Biochemist: This site on the SRCR domain of rat galectin-3-binding protein mixes acidic, basic and nonpolar side chains. How does an antibody Fv cover it without burying unpaired charges?

The target: MRLVNGASASEGRVEIFYRGRWGTVCDNLWNLLDAHVVCRALGYENATQALSRAAFGPGKGPIMLDEVECTGNESSLANCSSLGWMVSHCGHEKDAGVVCS

The starting Fv: VH: DVQLQESGPSLVKPSQTLSLTCSVTGDSTKYFEVSWIRKFPGNRLEYMGYVTFNGYSEYNPSLKSRISITRDTSKNQYYLDLNSVTTEDTATYYCANDKFEYWGQGTLVTVSA VL: DIVLTQSPATLSVTPGNSVSLSCRASQSVRRNLHWYQQKSHESPRLLIKAASTLESGIPSRFSGSGSGTDFTLSINSVETEDFGMYFCQQSAQDPLTFGGGTKLEIK

Co-folded model of the target and the binder:
Amino acid sequence: MRLVNGASASEGRVEIFYRGRWGTVCDNLWNLLDAHVVCRALGYENATQALSRAAFGPGKGPIMLDEVECTGNESSLANCSSLGWMVSHCGHEKDAGVVCS
Amino acid sequence: DVQLQESGPSLVKPSQTLSLTCSVTGDSTKYFEVSWIRKFPGNRLEYMGYVTFNGYSEYNPSLKSRISITRDTSKNQYYLDLNSVTTEDTATYYCANDKFEYWGQGTLVTVSA
Amino acid sequence: DIVLTQSPATLSVTPGNSVSLSCRASQSVRRNLHWYQQKSHESPRLLIKAASTLESGIPSRFSGSGSGTDFTLSINSVETEDFGMYFCQQSAQDPLTFGGGTKLEIK
Repeated sequence: MRLVNGASASEGRVEIFYRGRWGTVCDNLWNLLDAHVVCRALGYENATQALSRAAFGPGKGPIMLDEVECTGNESSLANCSSLGWMVSHCGHEKDAGVVCS
Repeated sequence: DVQLQESGPSLVKPSQTLSLTCSVTGDSTKYFEVSWIRKFPGNRLEYMGYVTFNGYSEYNPSLKSRISITRDTSKNQYYLDLNSVTTEDTATYYCANDKFEYWGQGTLVTVSA
Repeated sequence: DIVLTQSPATLSVTPGNSVSLSCRASQSVRRNLHWYQQKSHESPRLLIKAASTLESGIPSRFSGSGSGTDFTLSINSVETEDFGMYFCQQSAQDPLTFGGGTKLEIK
């Protein structure tokens, strides 16, 4: 998992490596609890923002996760509820991002 | 909290460019993003487009040939330009954030000869 | 474009009674549907996000339900301040679209 196209390493579009490919996360139901899971998994304390609609620009490749619903305590996005891997009708104009602290 | 307010002319002639400003005040972050929405007579709402904090814009395809949405972060202002207006562009224009949690008061723009 | 059809167009109710407003999507939007209230001479106000999540500061008499194509906004014990227009809006697919609205008025 990585943050891409931010002004620093602590912010950017969320990208996930799955089955040999990098892809993005759709912003459907994207909220601060989901962002906390991302930021903590990357070694930050918490998230301050959950950003939507390609705020950090559109990515490429598959939409890896959609309708992510974390409790906020998971060790990674992979452990959160979602539609399942690579199940989405989103375009990249809906790529999710985070800002970590 | 965050507050948005639209400003610009209330009357525009056909074929001219409609230009509006959204001023954002309060505790907005540098990641704040603005969408433009308009409400026609008869209560129909139309999403027009948005601009991200990095200046990336997306537009409703129905307007793409004549719309521009831009921003000036130093002034915390966001701009809507709609070219070649007709009387069908008469509407109340709103700015809002990307999730439509905060809305401006709206500004009525009448397009009339 | 995803078309959102709201019914009824106008709903008359005596304060104290409960009402339900319908929004139907032309294709599945899953839970990516939001509800707004707009009173006369005011801007829209977000009530419900993601089909059923009540926005902070909104009275608990408002609730939302549904997924896929059929959605309902419910108001339990309507108060005089609730009269106005109600719109649904989908965020599943660009362009974002709104329903035609339901006018809630005093009977």

Structural biologist: Every structure and outcome here is computed, with a model scoring the interface, and none is measured. Numbering is sequential along each chain, and antibody residues carry their chain's name.

Biochemist: What happens with heavy-chain Y31S and light-chain R31N/N32L?

Structural biologist: The modelled interaction gets weaker, with no reliable pose. Heavy-chain Y31, in CDR-H1, originally hydrogen-bonds to target E11 and covers L51, F56 and V99. In CDR-L1, light-chain R31 pairs with target E69 and light-chain N32 meets N28. Losing the ring or the charge could each matter.

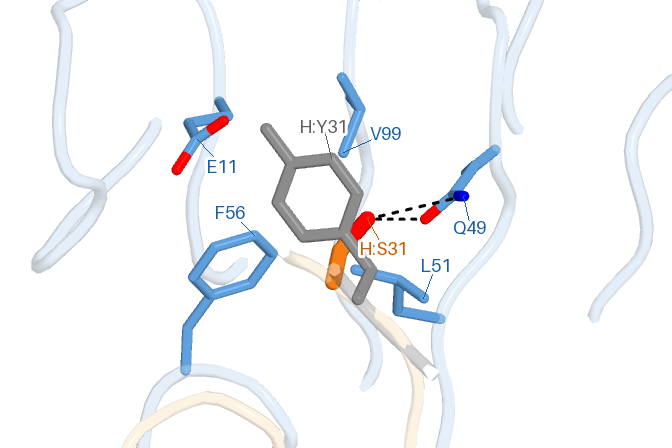
Heavy-chain Y31S near target E11, L51, F56 and V99, with the old side chain gray, the new orange and target residues blue. These views use one predicted model apiece and draw its polar contacts as dashes; the description keeps to bonds found in a majority of the models.

Biochemist: And heavy-chain N54K/K99E with light-chain R30N?

Structural biologist: That is predicted to strengthen binding and becomes the incumbent. In CDR-H2, heavy-chain K54 reaches target F56 and hydrogen-bonds to N5's backbone, both of which asparagine only grazed. Light-chain N30 trades a salt bridge with target E67 for a hydrogen bond, while heavy-chain 99 loses its bond to target A50's backbone. Lysine's reach may help, but it isn't isolated.

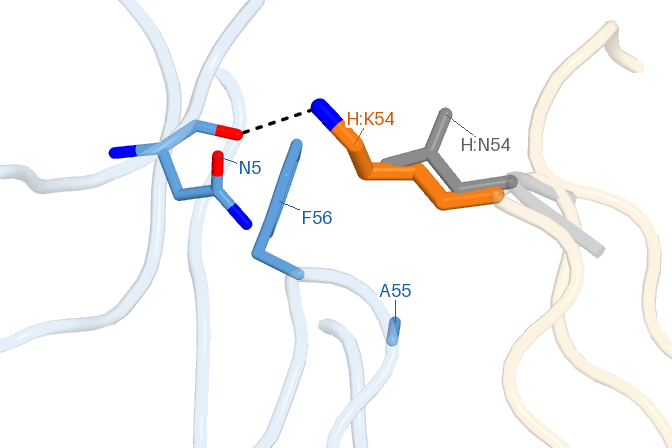
Heavy-chain N54K beside target N5, A55 and F56.

Biochemist: Light-chain N32Y/D94H?

Structural biologist: Far inferior by the score, with no trustworthy pose. In the incumbent, light-chain N32 hydrogen-bonds to target E67, and light-chain D94, in CDR-L3, pairs with target R53. Rings may fit these polar spots poorly.

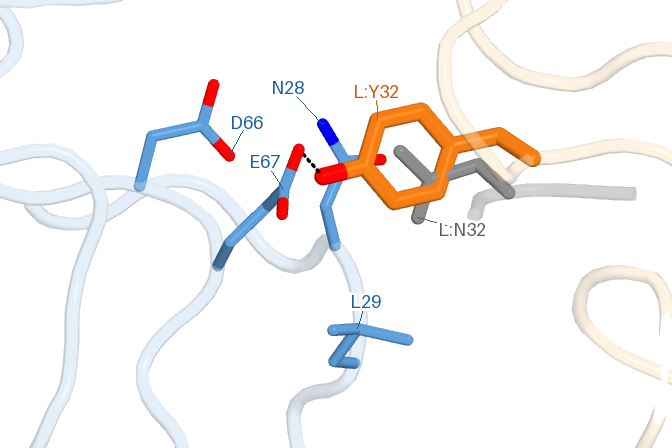
Light-chain N32Y near target N28, L29 and E67.

Biochemist: What about heavy-chain K54Q/Y56F with light-chain R31D?

Structural biologist: Predicted binding weakens sharply, and the placement is uncertain. Heavy-chain K54 was bonding to target N5, and heavy-chain Y56 lay against A54 and P58. Aspartate at light-chain 31 would face target E69, plausibly turning attraction into repulsion.

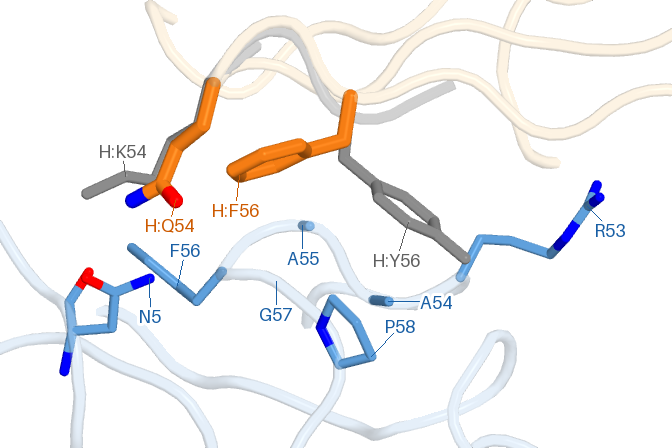
Heavy-chain K54Q/Y56F laid onto the earlier pose, near target N5, A54, F56 and P58.

Biochemist: Heavy-chain Y31Q/Y50K?

Structural biologist: The pair is predicted to be very harmful, and no dependable pose emerges. It removes one ring from the target's L51 patch and another from target R53, whose backbone heavy-chain Y50 hydrogen-bonds. Lysine there might also repel the arginine.

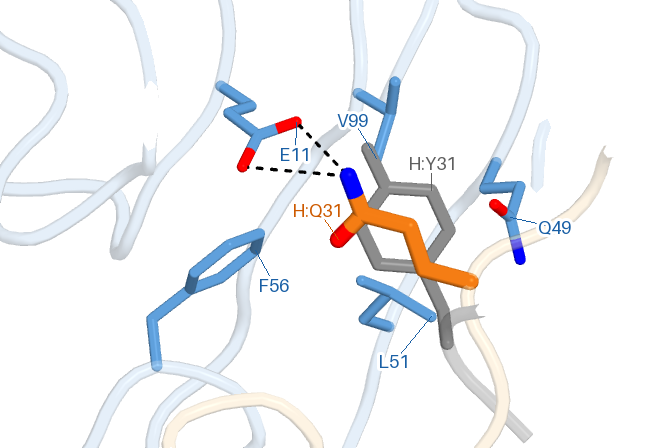
Heavy-chain Y31Q near target E11, L51, F56 and V99.

Biochemist: Heavy-chain E33Q with light-chain L96R?

Structural biologist: The modelled interaction gets much stronger, making this the incumbent. Heavy-chain 33, in CDR-H1, still touches target A55, now without a charge. Light-chain R96 contacts target R53, which leucine only brushed, but brings like charges together, and heavy-chain Y47 loses its hydrogen bond to that arginine. The contacts don't explain the gain, though neutralizing a glutamate beside a nonpolar residue may help.

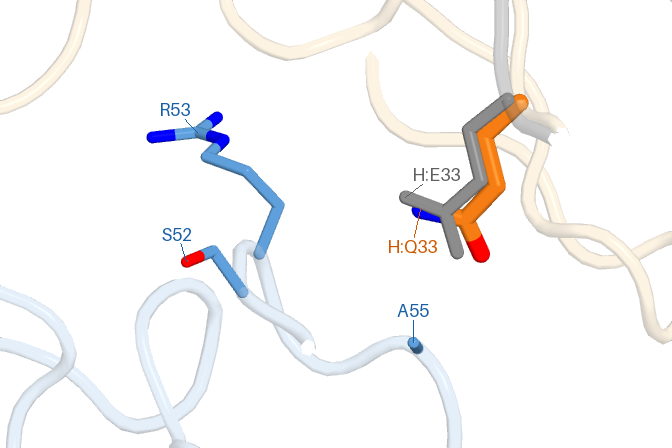
Heavy-chain E33Q beside target S52, R53 and A55.

Biochemist: How does heavy-chain T29P/Y50S with light-chain S91T fare?

Structural biologist: It is inferior by the score. Heavy-chain P29 moves against target Q49, and light-chain T91 keeps the backbone bond to target K94. Heavy-chain S50 loses tyrosine's hold on target R53, which may outweigh a new salt bridge between heavy-chain K30 and target E11.

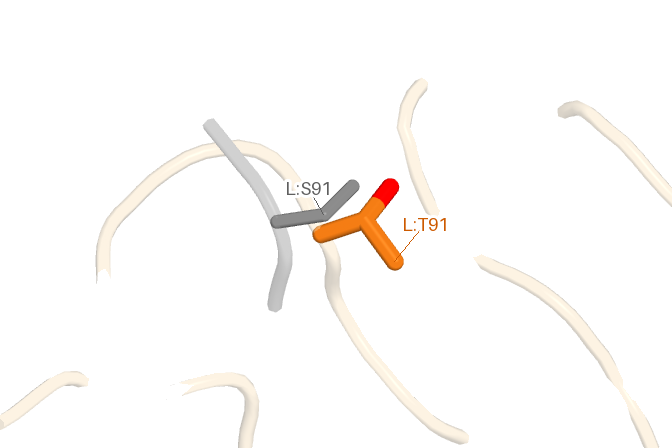
Light-chain S91T, with no target residue near enough to draw.

Biochemist: Heavy-chain Y31R/Y50E with light-chain R96K?

Structural biologist: Predicted binding is much weaker, despite new salt bridges from heavy-chain R31 to target E11 and heavy-chain E50 to target R53. Light-chain K96 still sits by that arginine. Heavy-chain 31 loses target F56 and V99, so charge pairing may not replace nonpolar coverage.

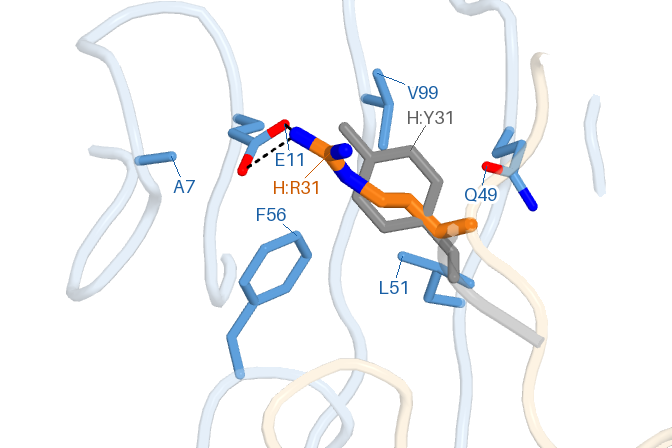
Heavy-chain Y31R near target E11, Q49, L51, F56 and V99.

Biochemist: Heavy-chain Y31D/Y50L with light-chain D94K?

Structural biologist: Very harmful in the prediction, with no credible pose. Both tyrosines go, and the new charges could clash: aspartate where tyrosine bonded to target E11, lysine where aspartate paired with target R53.

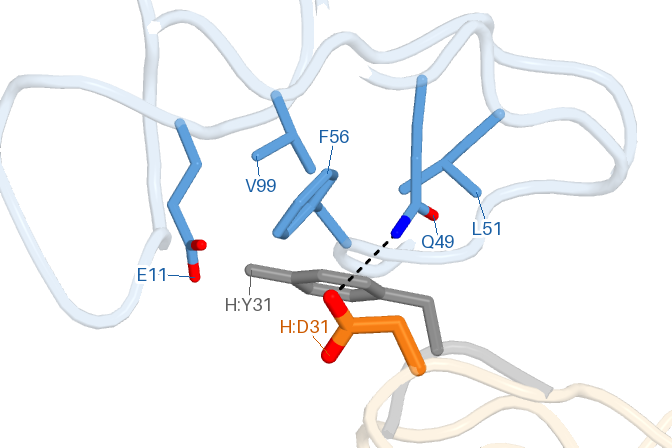
Heavy-chain Y31D near target E11, L51 and F56.

Biochemist: Heavy-chain Y50S/K54F?

Structural biologist: The modelled interaction gets far weaker, and the pose is unresolved. Serine previously failed to reach target R53, and phenylalanine's side chain cannot donate lysine's hydrogen bond to target N5.

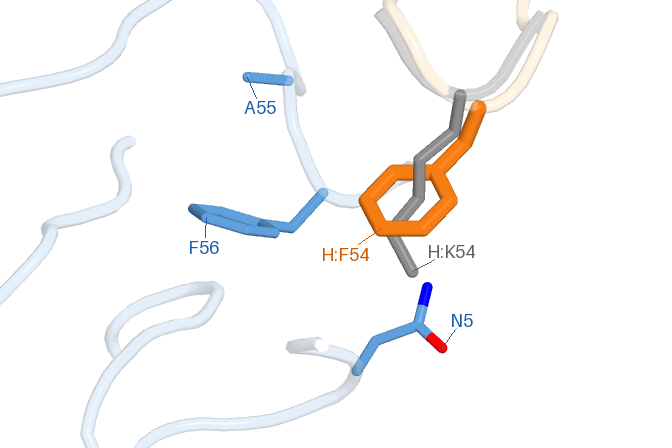
Heavy-chain K54F beside target N5, A55 and F56.

Biochemist: What of heavy-chain F53Y/D98E?

Structural biologist: They are predicted to weaken binding. The CDR-H2 ring still rests against target A55 and F56, and the CDR-H3 acid still only skims target S52 and R53. These unchanged contacts leave the loss unexplained.

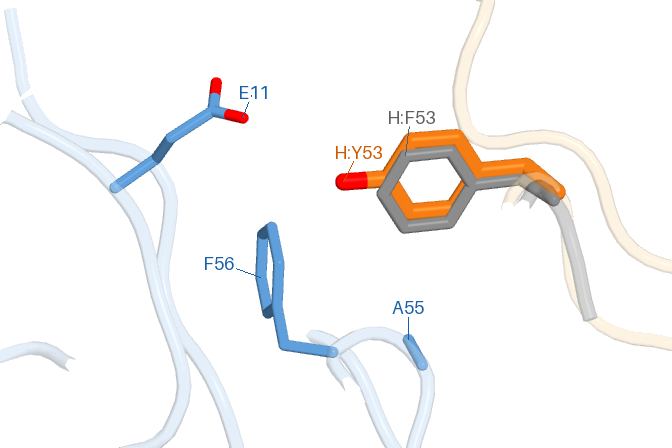
Heavy-chain F53Y near target E11, A55 and F56.

Biochemist: Light-chain N32R/R96N?

Structural biologist: By the score, greatly inferior. Light-chain R32 hydrogen-bonds to target N28 and D27's backbone, but loses E67 and approaches positively charged K94. Light-chain N96 scarcely reaches target R53, and light-chain D94's salt bridge to it disappears. Either site could be responsible.

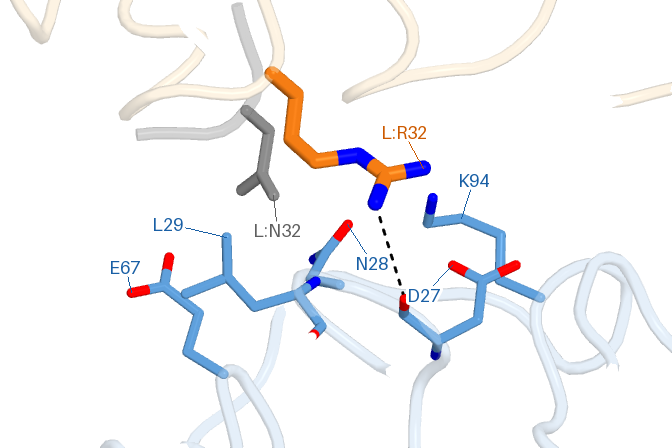
Light-chain N32R among target D27, N28, E67 and K94.

Biochemist: Heavy-chain K30R/F53K?

Structural biologist: Predicted binding weakens greatly. Heavy-chain 30, previously without a lasting contact, gains a salt bridge to target E11, but heavy-chain 53 lets go of target A55 and F56. That nonpolar surface probably needs the ring.

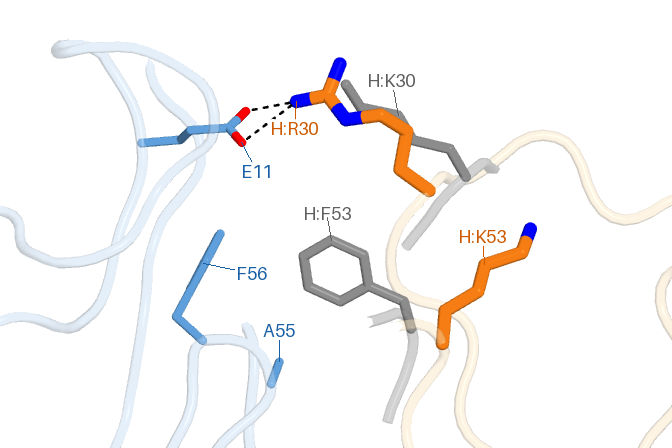
Heavy-chain K30R/F53K near target E11, A55 and F56.

Biochemist: Heavy-chain Y50N with light-chain D94S/R96D?

Structural biologist: This design is superior by the score and becomes the incumbent. Light-chain D96 replaces a like charge beside target R53 with a salt bridge. Light-chain S94 gives up its own bridge but hydrogen-bonds to target E93, which aspartate probably repelled. Heavy-chain N50 loses the backbone bond yet still touches target R53, and framework heavy-chain Y47 bonds to it again. So heavy-chain Y50 is replaceable in this combination.

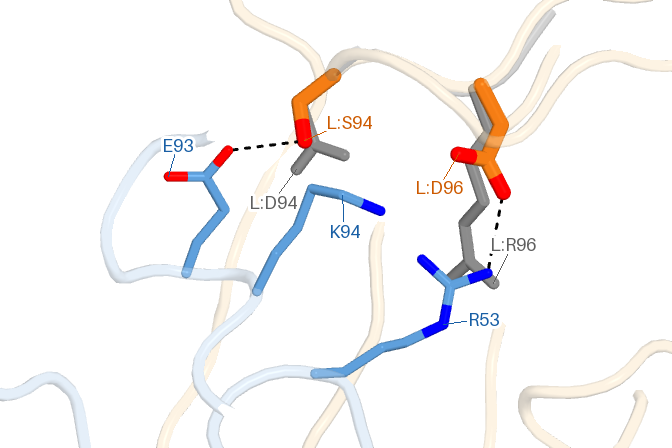
Light-chain D94S/R96D beside target R53, E93 and K94.

Biochemist: Heavy-chain F53W with light-chain N32F/D96N?

Structural biologist: The modelled interaction gets much weaker, with no convincing pose. The new side chains cannot supply the salt bridge to target R53 or the hydrogen bond to E67, and tryptophan may crowd the target's L51, A55 and F56.

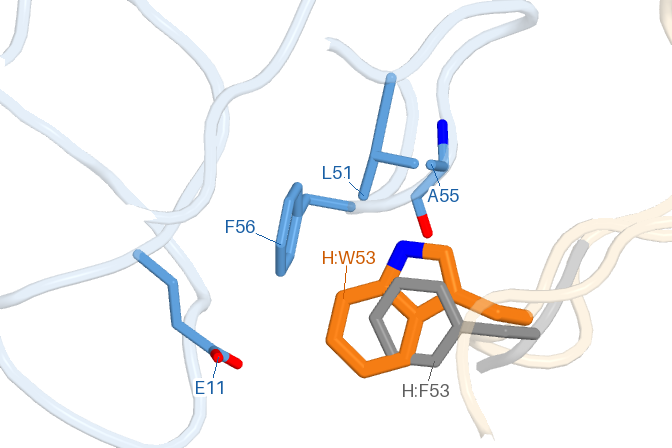
Heavy-chain F53W laid onto the earlier pose, near target L51, A55 and F56.

Biochemist: Heavy-chain K54W/D98W?

Structural biologist: These are predicted to be very harmful. In this incumbent, heavy-chain D98 also forms a salt bridge with target R53; tryptophan keeps the backbone bond but loses the charge pairing. Heavy-chain W54 touches target N5 without hydrogen-bonding and leaves F56. Bulk seems a poor substitute.

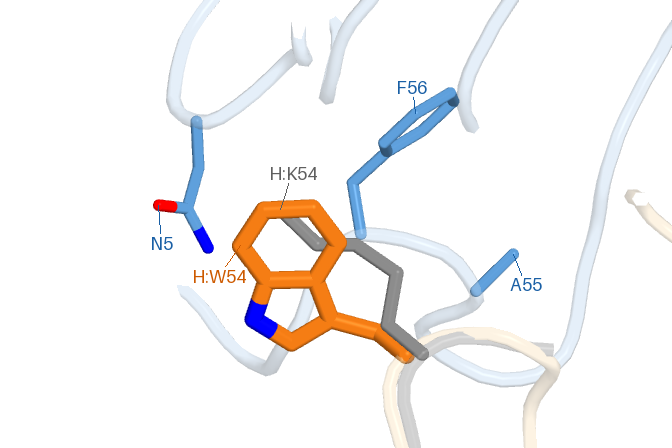
Heavy-chain K54W beside target N5, A55 and F56.

Biochemist: Heavy-chain D98K with light-chain S94N?

Structural biologist: Far inferior by the score. Heavy-chain K98 abandons target R53, perhaps repelled, and touches only S52. Light-chain N94 stays against target E93 but loses the hydrogen bond.

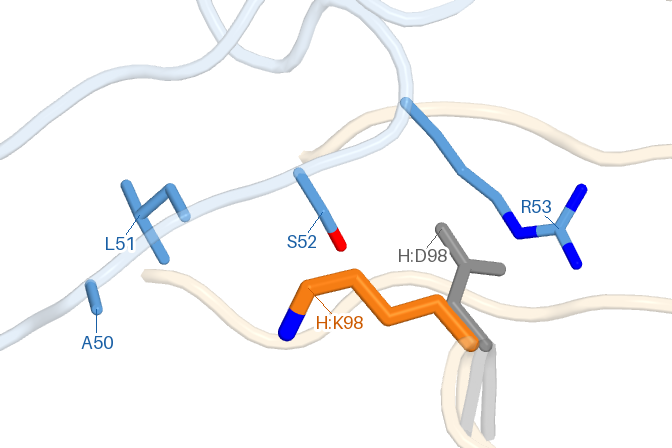
Heavy-chain D98K near target S52 and R53.

Biochemist: Heavy-chain F53Y with light-chain A50Q/S91W?

Structural biologist: That is predicted to weaken binding greatly. Heavy-chain Y53 keeps target F56 but loses L51 and A55. Light-chain Q50, in CDR-L2, settles against target L29. Light-chain W91 reaches target S52 and R53, while heavy-chain Y47 and N50 stop lying against that arginine, suggesting the tryptophan disturbs its surroundings.

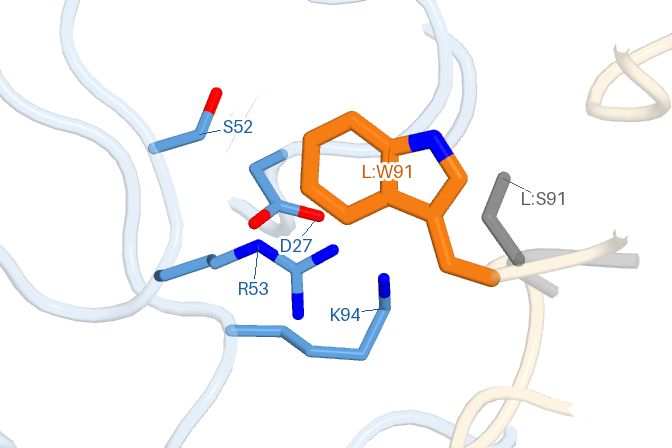
Light-chain S91W near target S52, R53 and K94.

Biochemist: Which design comes out best?

Structural biologist: The one carrying heavy-chain E33Q/Y50N/N54K/K99E and light-chain R30N/D94S/L96D. It is far superior to the start by the score, with a confidently predicted interface.

Its sequence: VH: DVQLQESGPSLVKPSQTLSLTCSVTGDSTKYFQVSWIRKFPGNRLEYMGNVTFKGYSEYNPSLKSRISITRDTSKNQYYLDLNSVTTEDTATYYCANDEFEYWGQGTLVTVSA VL: DIVLTQSPATLSVTPGNSVSLSCRASQSVNRNLHWYQQKSHESPRLLIKAASTLESGIPSRFSGSGSGTDFTLSINSVETEDFGMYFCQQSAQSPDTFGGGTKLEIK

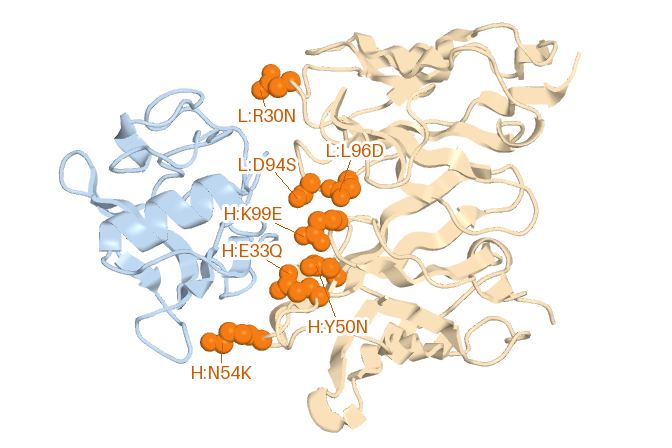
The final complex, target pale blue and binder pale orange, with side chains differing from the start as orange spheres.

Biochemist: So what does this target want?

Structural biologist: Mutations always came in groups, so individual preferences are inferences. The predictions favor tyrosine at heavy-chain 31 and phenylalanine at heavy-chain 53 over the target's nonpolar patch around L51, A55 and F56, with neutral heavy-chain Q33 alongside and heavy-chain K54 reaching target N5. They favor surrounding target R53 with aspartates at heavy-chain 98 and light-chain 96, supported by heavy-chain Y47 and N50. Small polar side chains suit light-chain 30 and 32, facing target E67, and light-chain 94, facing E93, while light-chain R31 pairs with E69.

They disfavor bulky replacements at light-chain 32 and 91 or heavy-chain 54 and 98, reversing the charge at light-chain 31 or heavy-chain 98, and giving up the rings at heavy-chain 31 and 53, even for a new salt bridge.